The target is a MATH domain-containing protein from Agaricineae.

Target sequence: MHMGDLPDRSPHQPTELNSEELEPGMLYAVLTYRGDLASWNWGFFVSEPTTSPIGSSGTIFHVVSNNPGDEWKLDFEAMDVVSSPLVVTVVRLADVTFLGGYEEIVGKDSLLPIFKTVTIPAKASKQQLAEFSSRTWFLDAIFSLHDCGVLQCDDVWLLEREIRRCAFKAMEKYLENRGWTAYGSERCHSC

Starting minibinder sequence: MLTFDEFFKNKPDNREKLVEELLEFFQEFFEDFLEDDDGEEDEDEFYEELERILEALDKRFEELE

Computed backbone of the complex, before any changes:
């Protein structure tokens, strides 16, 4: 009996998904190429449910900066993940359909207020600004989403490592100009 | 933001920079992974993946030159 009571061990490798089948109502991490192979732009993505293929339209939430040293700002905009030449990997985080349909999920009263609670350093805070990136914003946003009950993530640093592992695994295909690779997170769960 | 092809075409010395960045990423990732990993099979998998990535990068440079 006690031998069967041990928790199922999570795979030490992220599970590759069929990249032709993004799912509406899921919250994804999206990592995009930004000029080097050791770091990426990190953002959150929700697919519009009525487009074909799913993922060819949707909303990305991320932070942007126009030039080095400029202030960062939260941005959300339409995105076509499917045909993007910049997407390296997409990682499924959680089912967020409890927030409503697409318009409710990406609208002003669901995810956006939570993302707006994440601190973005002011230009006058040069040390904080130098240590800030889309990755650090993303991880702080995961903390906020977890605290608000949108998803469960017990360890954001293990999630970071998992997503970086996904990007590393996806790099061969990306460099071969065959697009991005989709994975399911084992560190982030639906509520 | 520039695609990989556009970035490469605009910076003639990018090949060495990109390889260096990739090797630095691999080193950091490999060290982090080993702290938590107890499987020697995973170590071989990482090296095999790196070899395939480096080959893909070399092929991409050849196609763009």
């Amino acid at each position: 009996m006690h031998m069967g009571d041990l928790p199922d061990r999570s795979p030490h490798q992220p599970t590759e998904l069929n990249s032709e089948e993004l799912e509406p109502g899921m919250l994804y991490a999206v990592l995009t190429y930004r000029g080097d192979l050791a770091s990426w732009n990190w953002g959150f993505f929700v697919s519009e449910p009525t487009t074909s293929p799913i993922g060819s339209s949707g909303t990305i939430f991320h932070v942007v900066s126009n030039n080095p040293g400029d202030e960062w700002k939260l941005d959300f905009e339409a995105m076509d993940v499917v045909s993007s030449p910049l997407v390296v990997t997409v990682v499924r985080l959680a089912d967020v359909t409890f927030l409503g349909g697409y318009e409710e999920i990406v609208g002003k009263d669901s995810l956006l207020p939570i993302f707006k609670t994440v601190t973005i350093p002011a230009k006058a805070s040069k040390q904080q600004l130098a240590e800030f990136s889309s990755r650090t914003w993303f991880l702080d946003a995961i903390f906020s989403l977890h605290d608000c009950g949108v998803l469960q993530c017990d360890d954001v640093w293990l999630l970071e490592r998992e997503i970086r592992r996904c990007a590393f695994k996806a790099m061969e295909k990306y460099l071969e100009n065959r697009g991005w690779t989709a994975y399911g997170s084992e560190r982030c769960h639906s509520c | 933001m520039l695609t990989f092809d556009e970035f490469f075409k605009n910076k003639p010395d990018n090949r060495e920079k990109l390889v260096e960045e990739l090797l630095e990423f691999f080193q950091e990732f490999f060290e982090d992974f080993l702290e938590d990993d107890d499987g020697e099979e995973d170590e071989d998998e990482f090296y095999e993946e790196l070899e395939r990535i480096l080959e893909a990068l070399d092929k991409r440079f050849e196609e763009l030159e």

All structures and effects described here come from computational prediction, and none has been confirmed by experiment.

The first candidate, Leu2Gln + Arg60Ile, is predicted to bind far more weakly than the starting design. Binder Arg60, in helix 3, hydrogen-bonds to the backbone of target Leu175, which an isoleucine side chain cannot do. Leu2, in the N-terminal loop, only grazes target Tyr33 and Leu86. The candidate has no reliable modelled placement, so neither mutation can be singled out, and both are dropped.

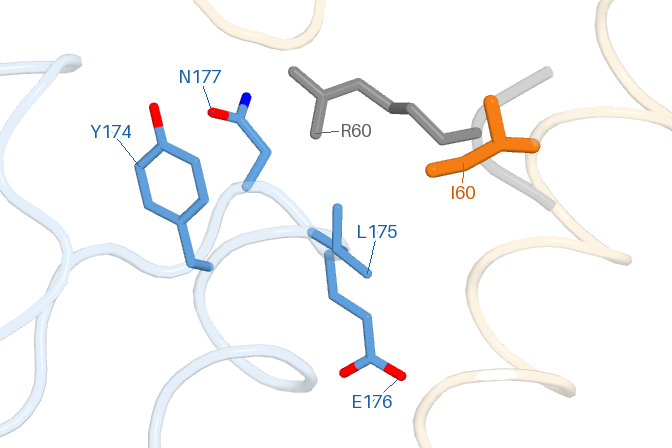
Arg60Ile is shown near target Leu175 and Asn177, with the old side chain in gray, the new one in orange and target residues in blue. Dashes in these pictures mark polar contacts in a single prediction; the text goes by what most predictions agree on, which may be fewer bonds.

Phe29Leu + Glu45Gln is computed to be strongly favorable. In binder helix 2, Phe29 rests against target Arg165, whereas leucine reaches Arg164, Arg165 and Phe168. The smaller, branched side chain may fit better between the aromatic ring and the nonpolar stems of the arginines. In helix 3, Gln45 trades the glutamate's salt bridges with target Arg165 and Lys169 for a hydrogen bond to Gln13. The pair shares the credit and becomes the best design so far.

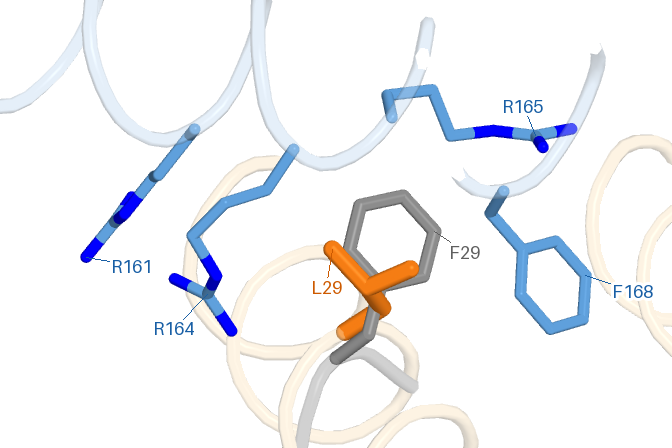
Phe29Leu is shown with target Arg161, Arg164, Arg165 and Phe168.

The calculation heavily disfavors Phe25Tyr + Asp36Asn + Leu50Ala + Arg52His. Binder Phe25, in helix 2, lies among target Ala38, Arg164, Phe168 and Met171, where an added hydroxyl might be hard to accommodate. The other mutations remove a charge near target Arg161, shorten a side chain touching Phe168 and replace a salt-bridge partner of Glu172. With no dependable model of this complex the cause stays open, and none is kept.

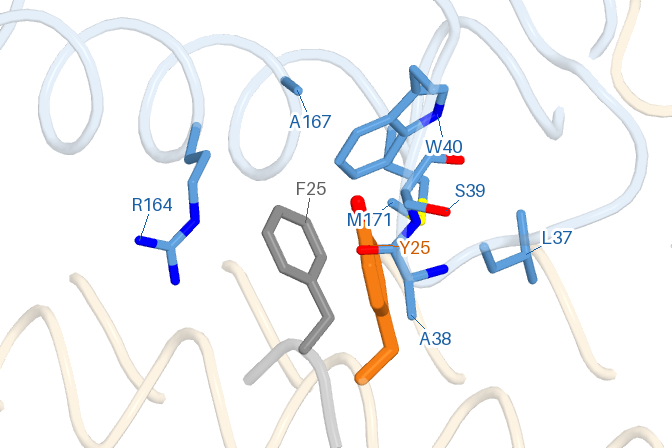
Phe25Tyr, with the variant laid onto the earlier design's pose, is shown among target Ala38, Trp40, Arg164 and Met171.

Phe33Met + Asp38Ala + Asp42Glu + Ala56Val is predicted to bind more tightly. In binder helix 3, Ala56 touches target Glu172, while the larger valine meets Leu175 and Glu176, plausibly covering more nonpolar surface. Glu42 lies against target His12 and hydrogen-bonds to it, replacing the aspartate's bond to Gln13. Binder positions 33 and 38 make no consistent contact before or after. Elsewhere, binder Asp5 gains a hydrogen bond to target Asn177. The contributions cannot be separated, and all four mutations enter the best design so far.

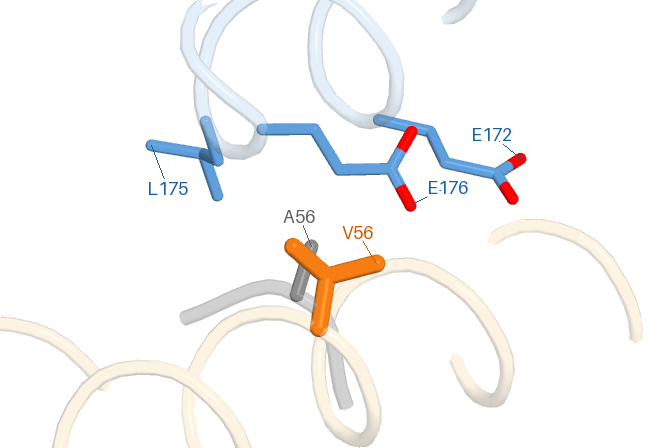
Ala56Val is shown beside target Glu172, Leu175 and Glu176.

Glu21Gln + Phe25Leu is predicted to be neutral. In binder helix 2, Gln21 removes a negative charge close to target Asp36 and preserves a hydrogen bond to the Leu37 backbone. Leu25 keeps target Ala38 and Phe168 and adds Trp40, but gives up Arg164, Ala167 and Met171. The effects could be small or could cancel, and the pair is not adopted.

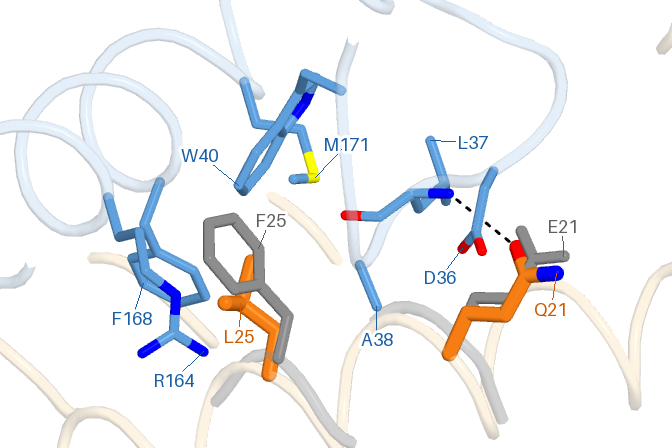
Phe25Leu and Glu21Gln are shown with target Asp36, Leu37, Ala38, Trp40 and Phe168.

For Glu21Arg + Asp36Ala + Glu42Val + Gln45Arg, the prediction is weaker binding. Binder Arg21 forms a salt bridge with target Asp36 but loses the bond to the Leu37 backbone. The binder's own Asp36, once alanine, loses its salt bridge with target Arg161, and Val42 cannot hydrogen-bond to target His12. Position 45 only brushes target Gln13 either way. The lost polar contacts may outweigh the new one, and the set is discarded.

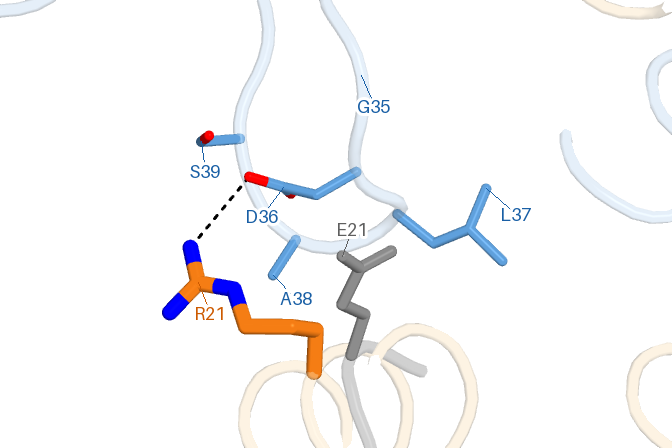
Glu21Arg is shown next to target Asp36, Leu37 and Ala38.

Glu21Gln + Phe46Leu is favored by the calculation. Binder Gln21 again holds the backbone of target Leu37 without placing a like charge beside target Asp36. In binder helix 3, Phe46 contacts target Phe168, while leucine touches both Arg165 and Phe168. Charge relief and a closer fit are both reasonable explanations, although neither mutation is tested alone. Both are carried into the best design so far.

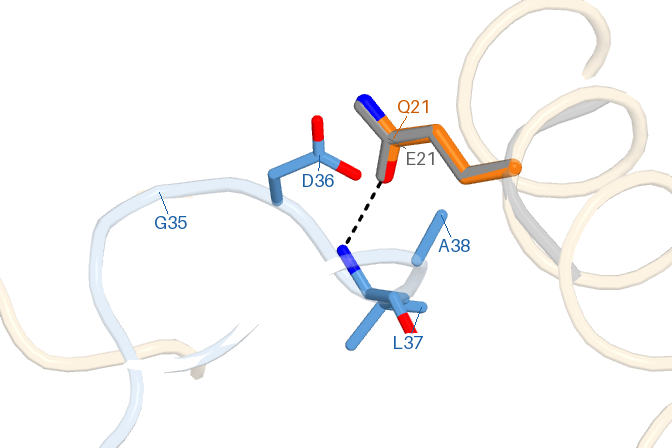
Glu21Gln is shown along target Gly35, Asp36, Leu37 and Ala38.

Gln45Glu + Ile53Trp is predicted to be strongly deleterious. Binder Ile53, in helix 3, sits against target Phe168, Met171 and Glu172. Tryptophan keeps these and adds Leu175, but binder Leu22 and Phe25 both lose Met171, suggesting that the bulky ring displaces its neighbors. The restored Glu45 makes only marginal contact and does not recover its original salt bridges. Neither mutation is retained.

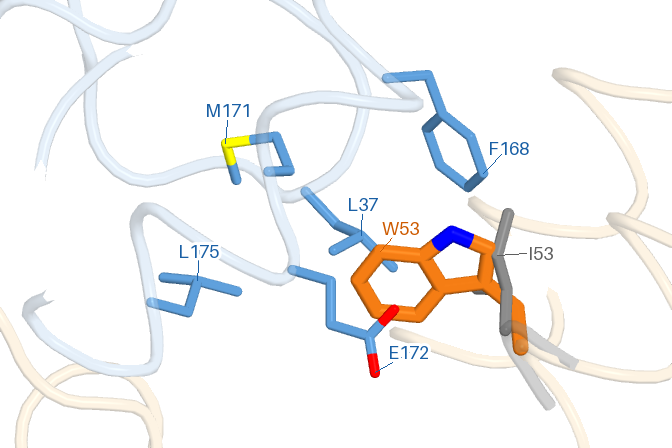
Ile53Trp, with the old binder laid onto the new pose, is shown against target Phe168, Met171, Glu172 and Leu175.

Met1Val + Ile53Ala leaves predicted binding about the same. The binder's first residue shifts from target Leu86 to Arg34. Ala53 loses the isoleucine's close contacts and merely skims target Met171 and Leu175. The contacts do not explain why this costs so little, but the site appears to tolerate lost bulk better than added bulk. The best design so far stands.

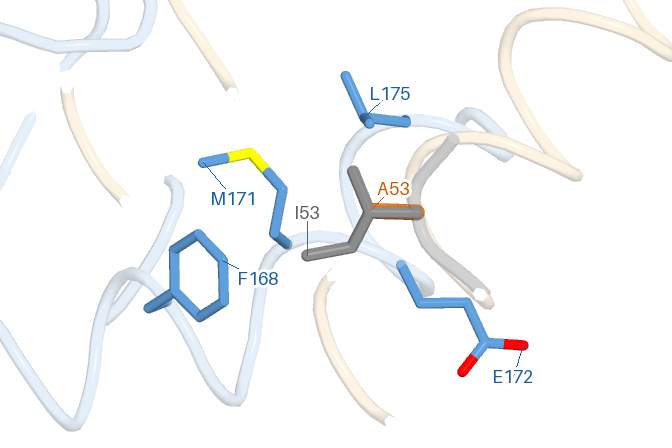
Ile53Ala is shown facing target Phe168, Met171, Glu172 and Leu175.

Leu29Gly + Leu46Ala is computed to be very unfavorable. Both binder leucines cover target Arg165 and Phe168, and their replacements hardly reach the target. Salt bridges from binder Asp32 to target Arg164 and from binder Glu35 to target Arg161 also disappear. Stripping this shared patch probably loosens the interface, and glycine may also destabilize helix 2. The leucines stay.

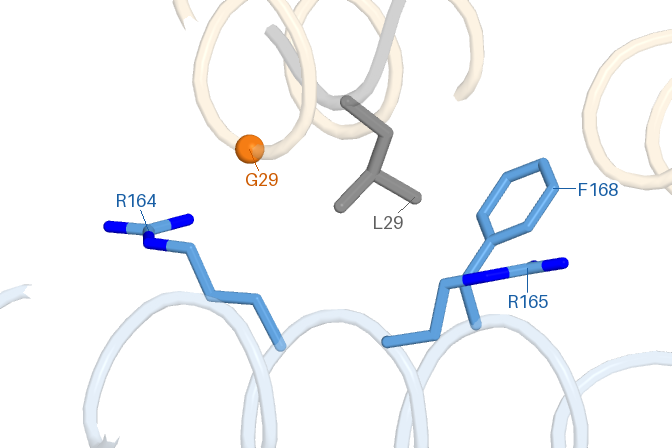
Leu29Gly is shown with target Arg164, Arg165 and Phe168.

With Glu28Asp + Leu29Val, the calculation finds no clear change. Binder Val29 keeps target Arg164 and Phe168 while losing Arg165, so a smaller aliphatic side chain seems adequate here. Binder position 28 has only glancing contact with target Arg164 as either acid. The pair is not carried forward.

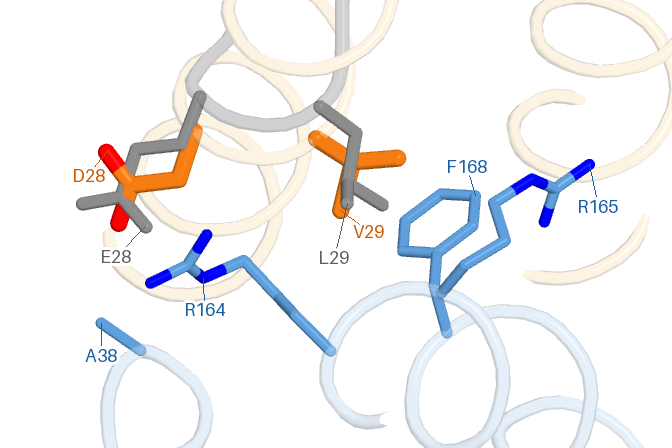
Leu29Val and Glu28Asp are shown near target Ala38, Arg164, Arg165 and Phe168.

Phe25Asn + Glu49Gln is computed to be neutral. Binder Asn25 covers less surface than the ring but still touches target Ala38 and Phe168, and it hydrogen-bonds to the Leu37 backbone. In binder helix 3, Gln49 exchanges salt bridges with target Arg165 and Lys169 for a hydrogen bond to Glu172. The new bonds may offset the losses, and the best design so far is unchanged.

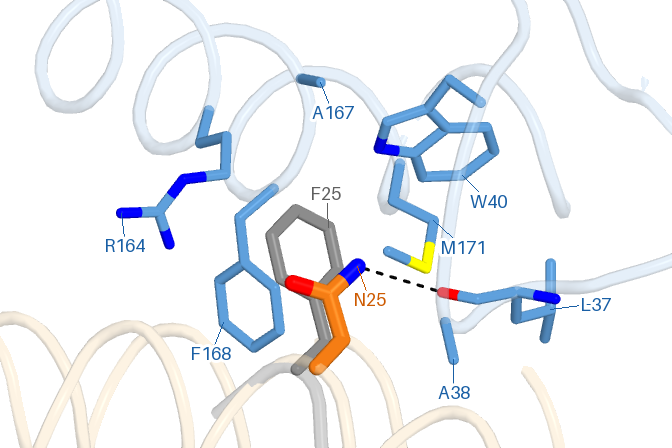
Phe25Asn is shown among target Leu37, Ala38, Phe168 and Met171.

Glu24His + Arg52His makes little difference to predicted binding. Binder His52 remains against target Glu172 without the arginine's salt bridge, and His24, in helix 2, mostly withdraws from target Ala38. The salt bridge therefore seems dispensable, and Arg52His alone is unlikely to explain the earlier loss in the candidate containing Phe25Tyr. Neither histidine is adopted.

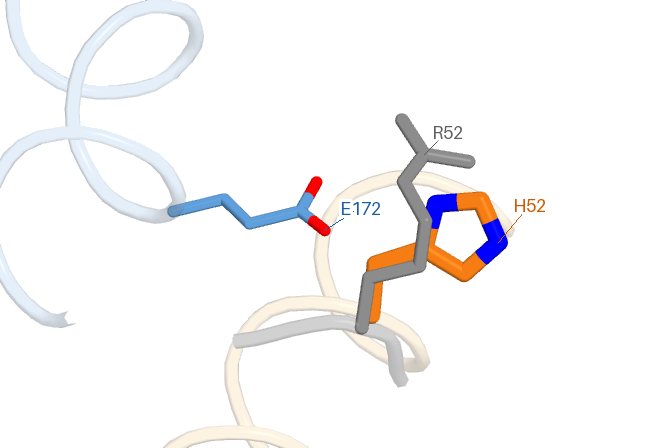
Arg52His is shown beside target Glu172.

Phe7Val + Phe25Leu is neither favored nor disfavored by the calculation. In binder helix 1, Val7 retains little of the phenylalanine's contact with target Tyr33. Leu25 again settles against target Ala38, Trp40 and Phe168. Neither aromatic ring appears essential, but with no predicted gain from replacing them, both remain.

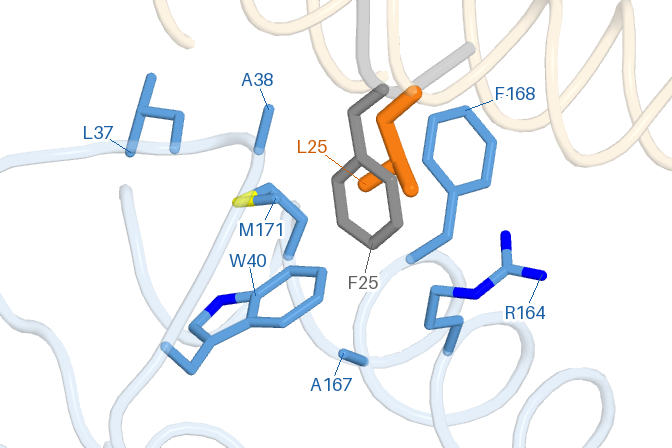
Phe25Leu is shown with target Ala38, Trp40, Arg164, Phe168 and Met171.

Leu2Gln + Leu29Tyr is predicted to bind much more weakly. Binder Tyr29 lies against target Arg161 and Arg165, abandoning Arg164 and Phe168, while binder Asp32 and Glu35 lose their salt bridges to Arg161. A poorly fitting ring would agree with the earlier predicted gain when Phe29 was replaced. Binder position 2 stays peripheral, but Leu2Gln has now appeared in two strongly disfavored candidates and cannot be cleared. Both mutations are dropped.

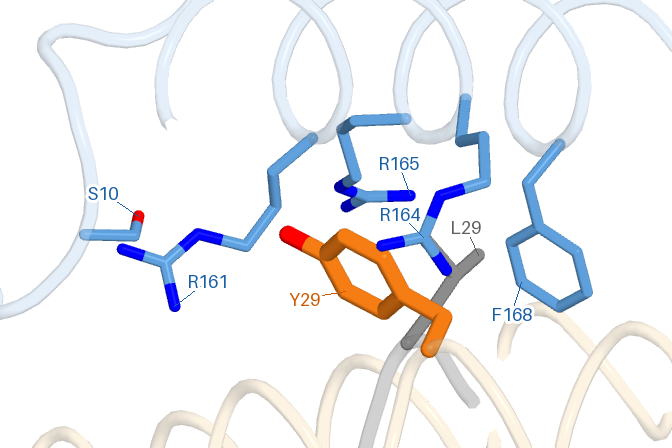
Leu29Tyr is shown among target Arg161, Arg164, Arg165 and Phe168.

Leu2Met + Glu42Gln + Leu46Ala + Ile53Leu is computed to be unfavorable. Binder Leu53 keeps the isoleucine's partners, Met2 remains at the fringe, and Gln42 gains a hydrogen bond to the backbone of target Pro11. Ala46 loses target Arg165 and scarcely reaches Phe168, while binder Glu49 loses its salt bridge to target Lys169. Leu46Ala is the likeliest cause, though it is never isolated, and the set is not kept.

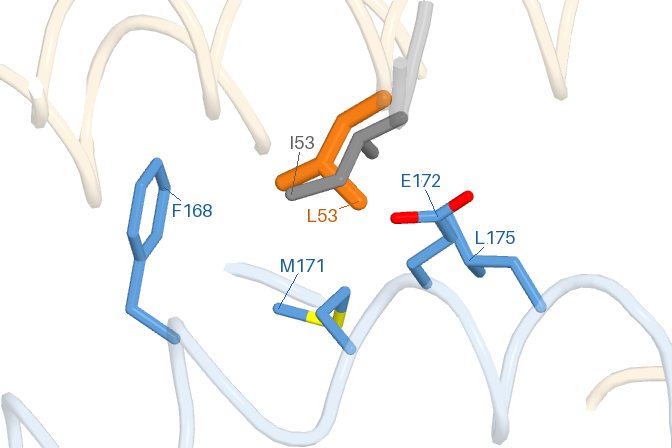
Ile53Leu is shown against target Phe168, Met171, Glu172 and Leu175.

The best design overall carries Glu21Gln + Phe29Leu + Phe33Met + Asp38Ala + Asp42Glu + Glu45Gln + Phe46Leu + Ala56Val. It is predicted to bind far more tightly than the start, with a confidently modelled interface.

Final sequence: MLTFDEFFKNKPDNREKLVEQLLEFFQELFEDMLEDDAGEEEEDQLYEELERILEVLDKRFEELE

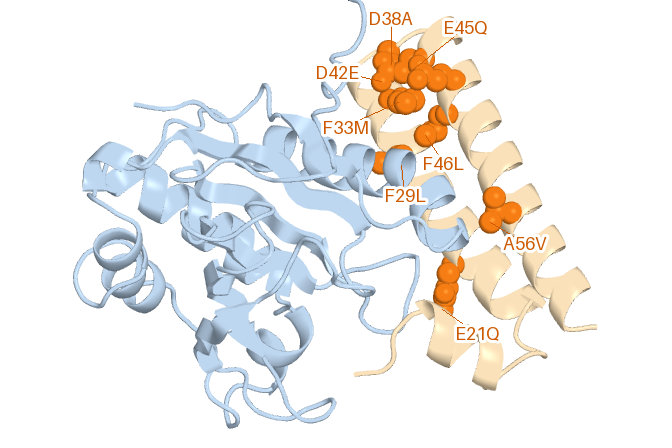
The whole final complex is shown with the target in pale blue, the binder in pale orange and the side chains that differ from the start as orange spheres.

The predictions favor a binder that covers target Phe168 and the stems of Arg164 and Arg165 with medium-sized aliphatic side chains: leucine or valine at binder position 29, and leucine at 46. Binder Phe25, Phe26, Leu50 and Ile53 also surround Phe168, although smaller residues are tolerated at 25 and 53. Further along, binder Phe4 and Val56 supply nonpolar contact with target Leu175, and Arg60 bonds to its backbone.

Around this patch, the favored designs place acids at binder positions 32, 35 and 36, facing target Arg161 and Arg164. They also have a neutral hydrogen-bonding residue at 21, beside target Asp36 and the Leu37 backbone. The salt bridges from binder positions 49 and 52 appear replaceable.

The predictions argue against aromatic rings or glycine at binder position 29, alanine at 46 and tryptophan at 53, and more tentatively against Tyr25, Gln2 and replacing Arg60. Because every mutation is tested alongside others, these preferences remain inferences.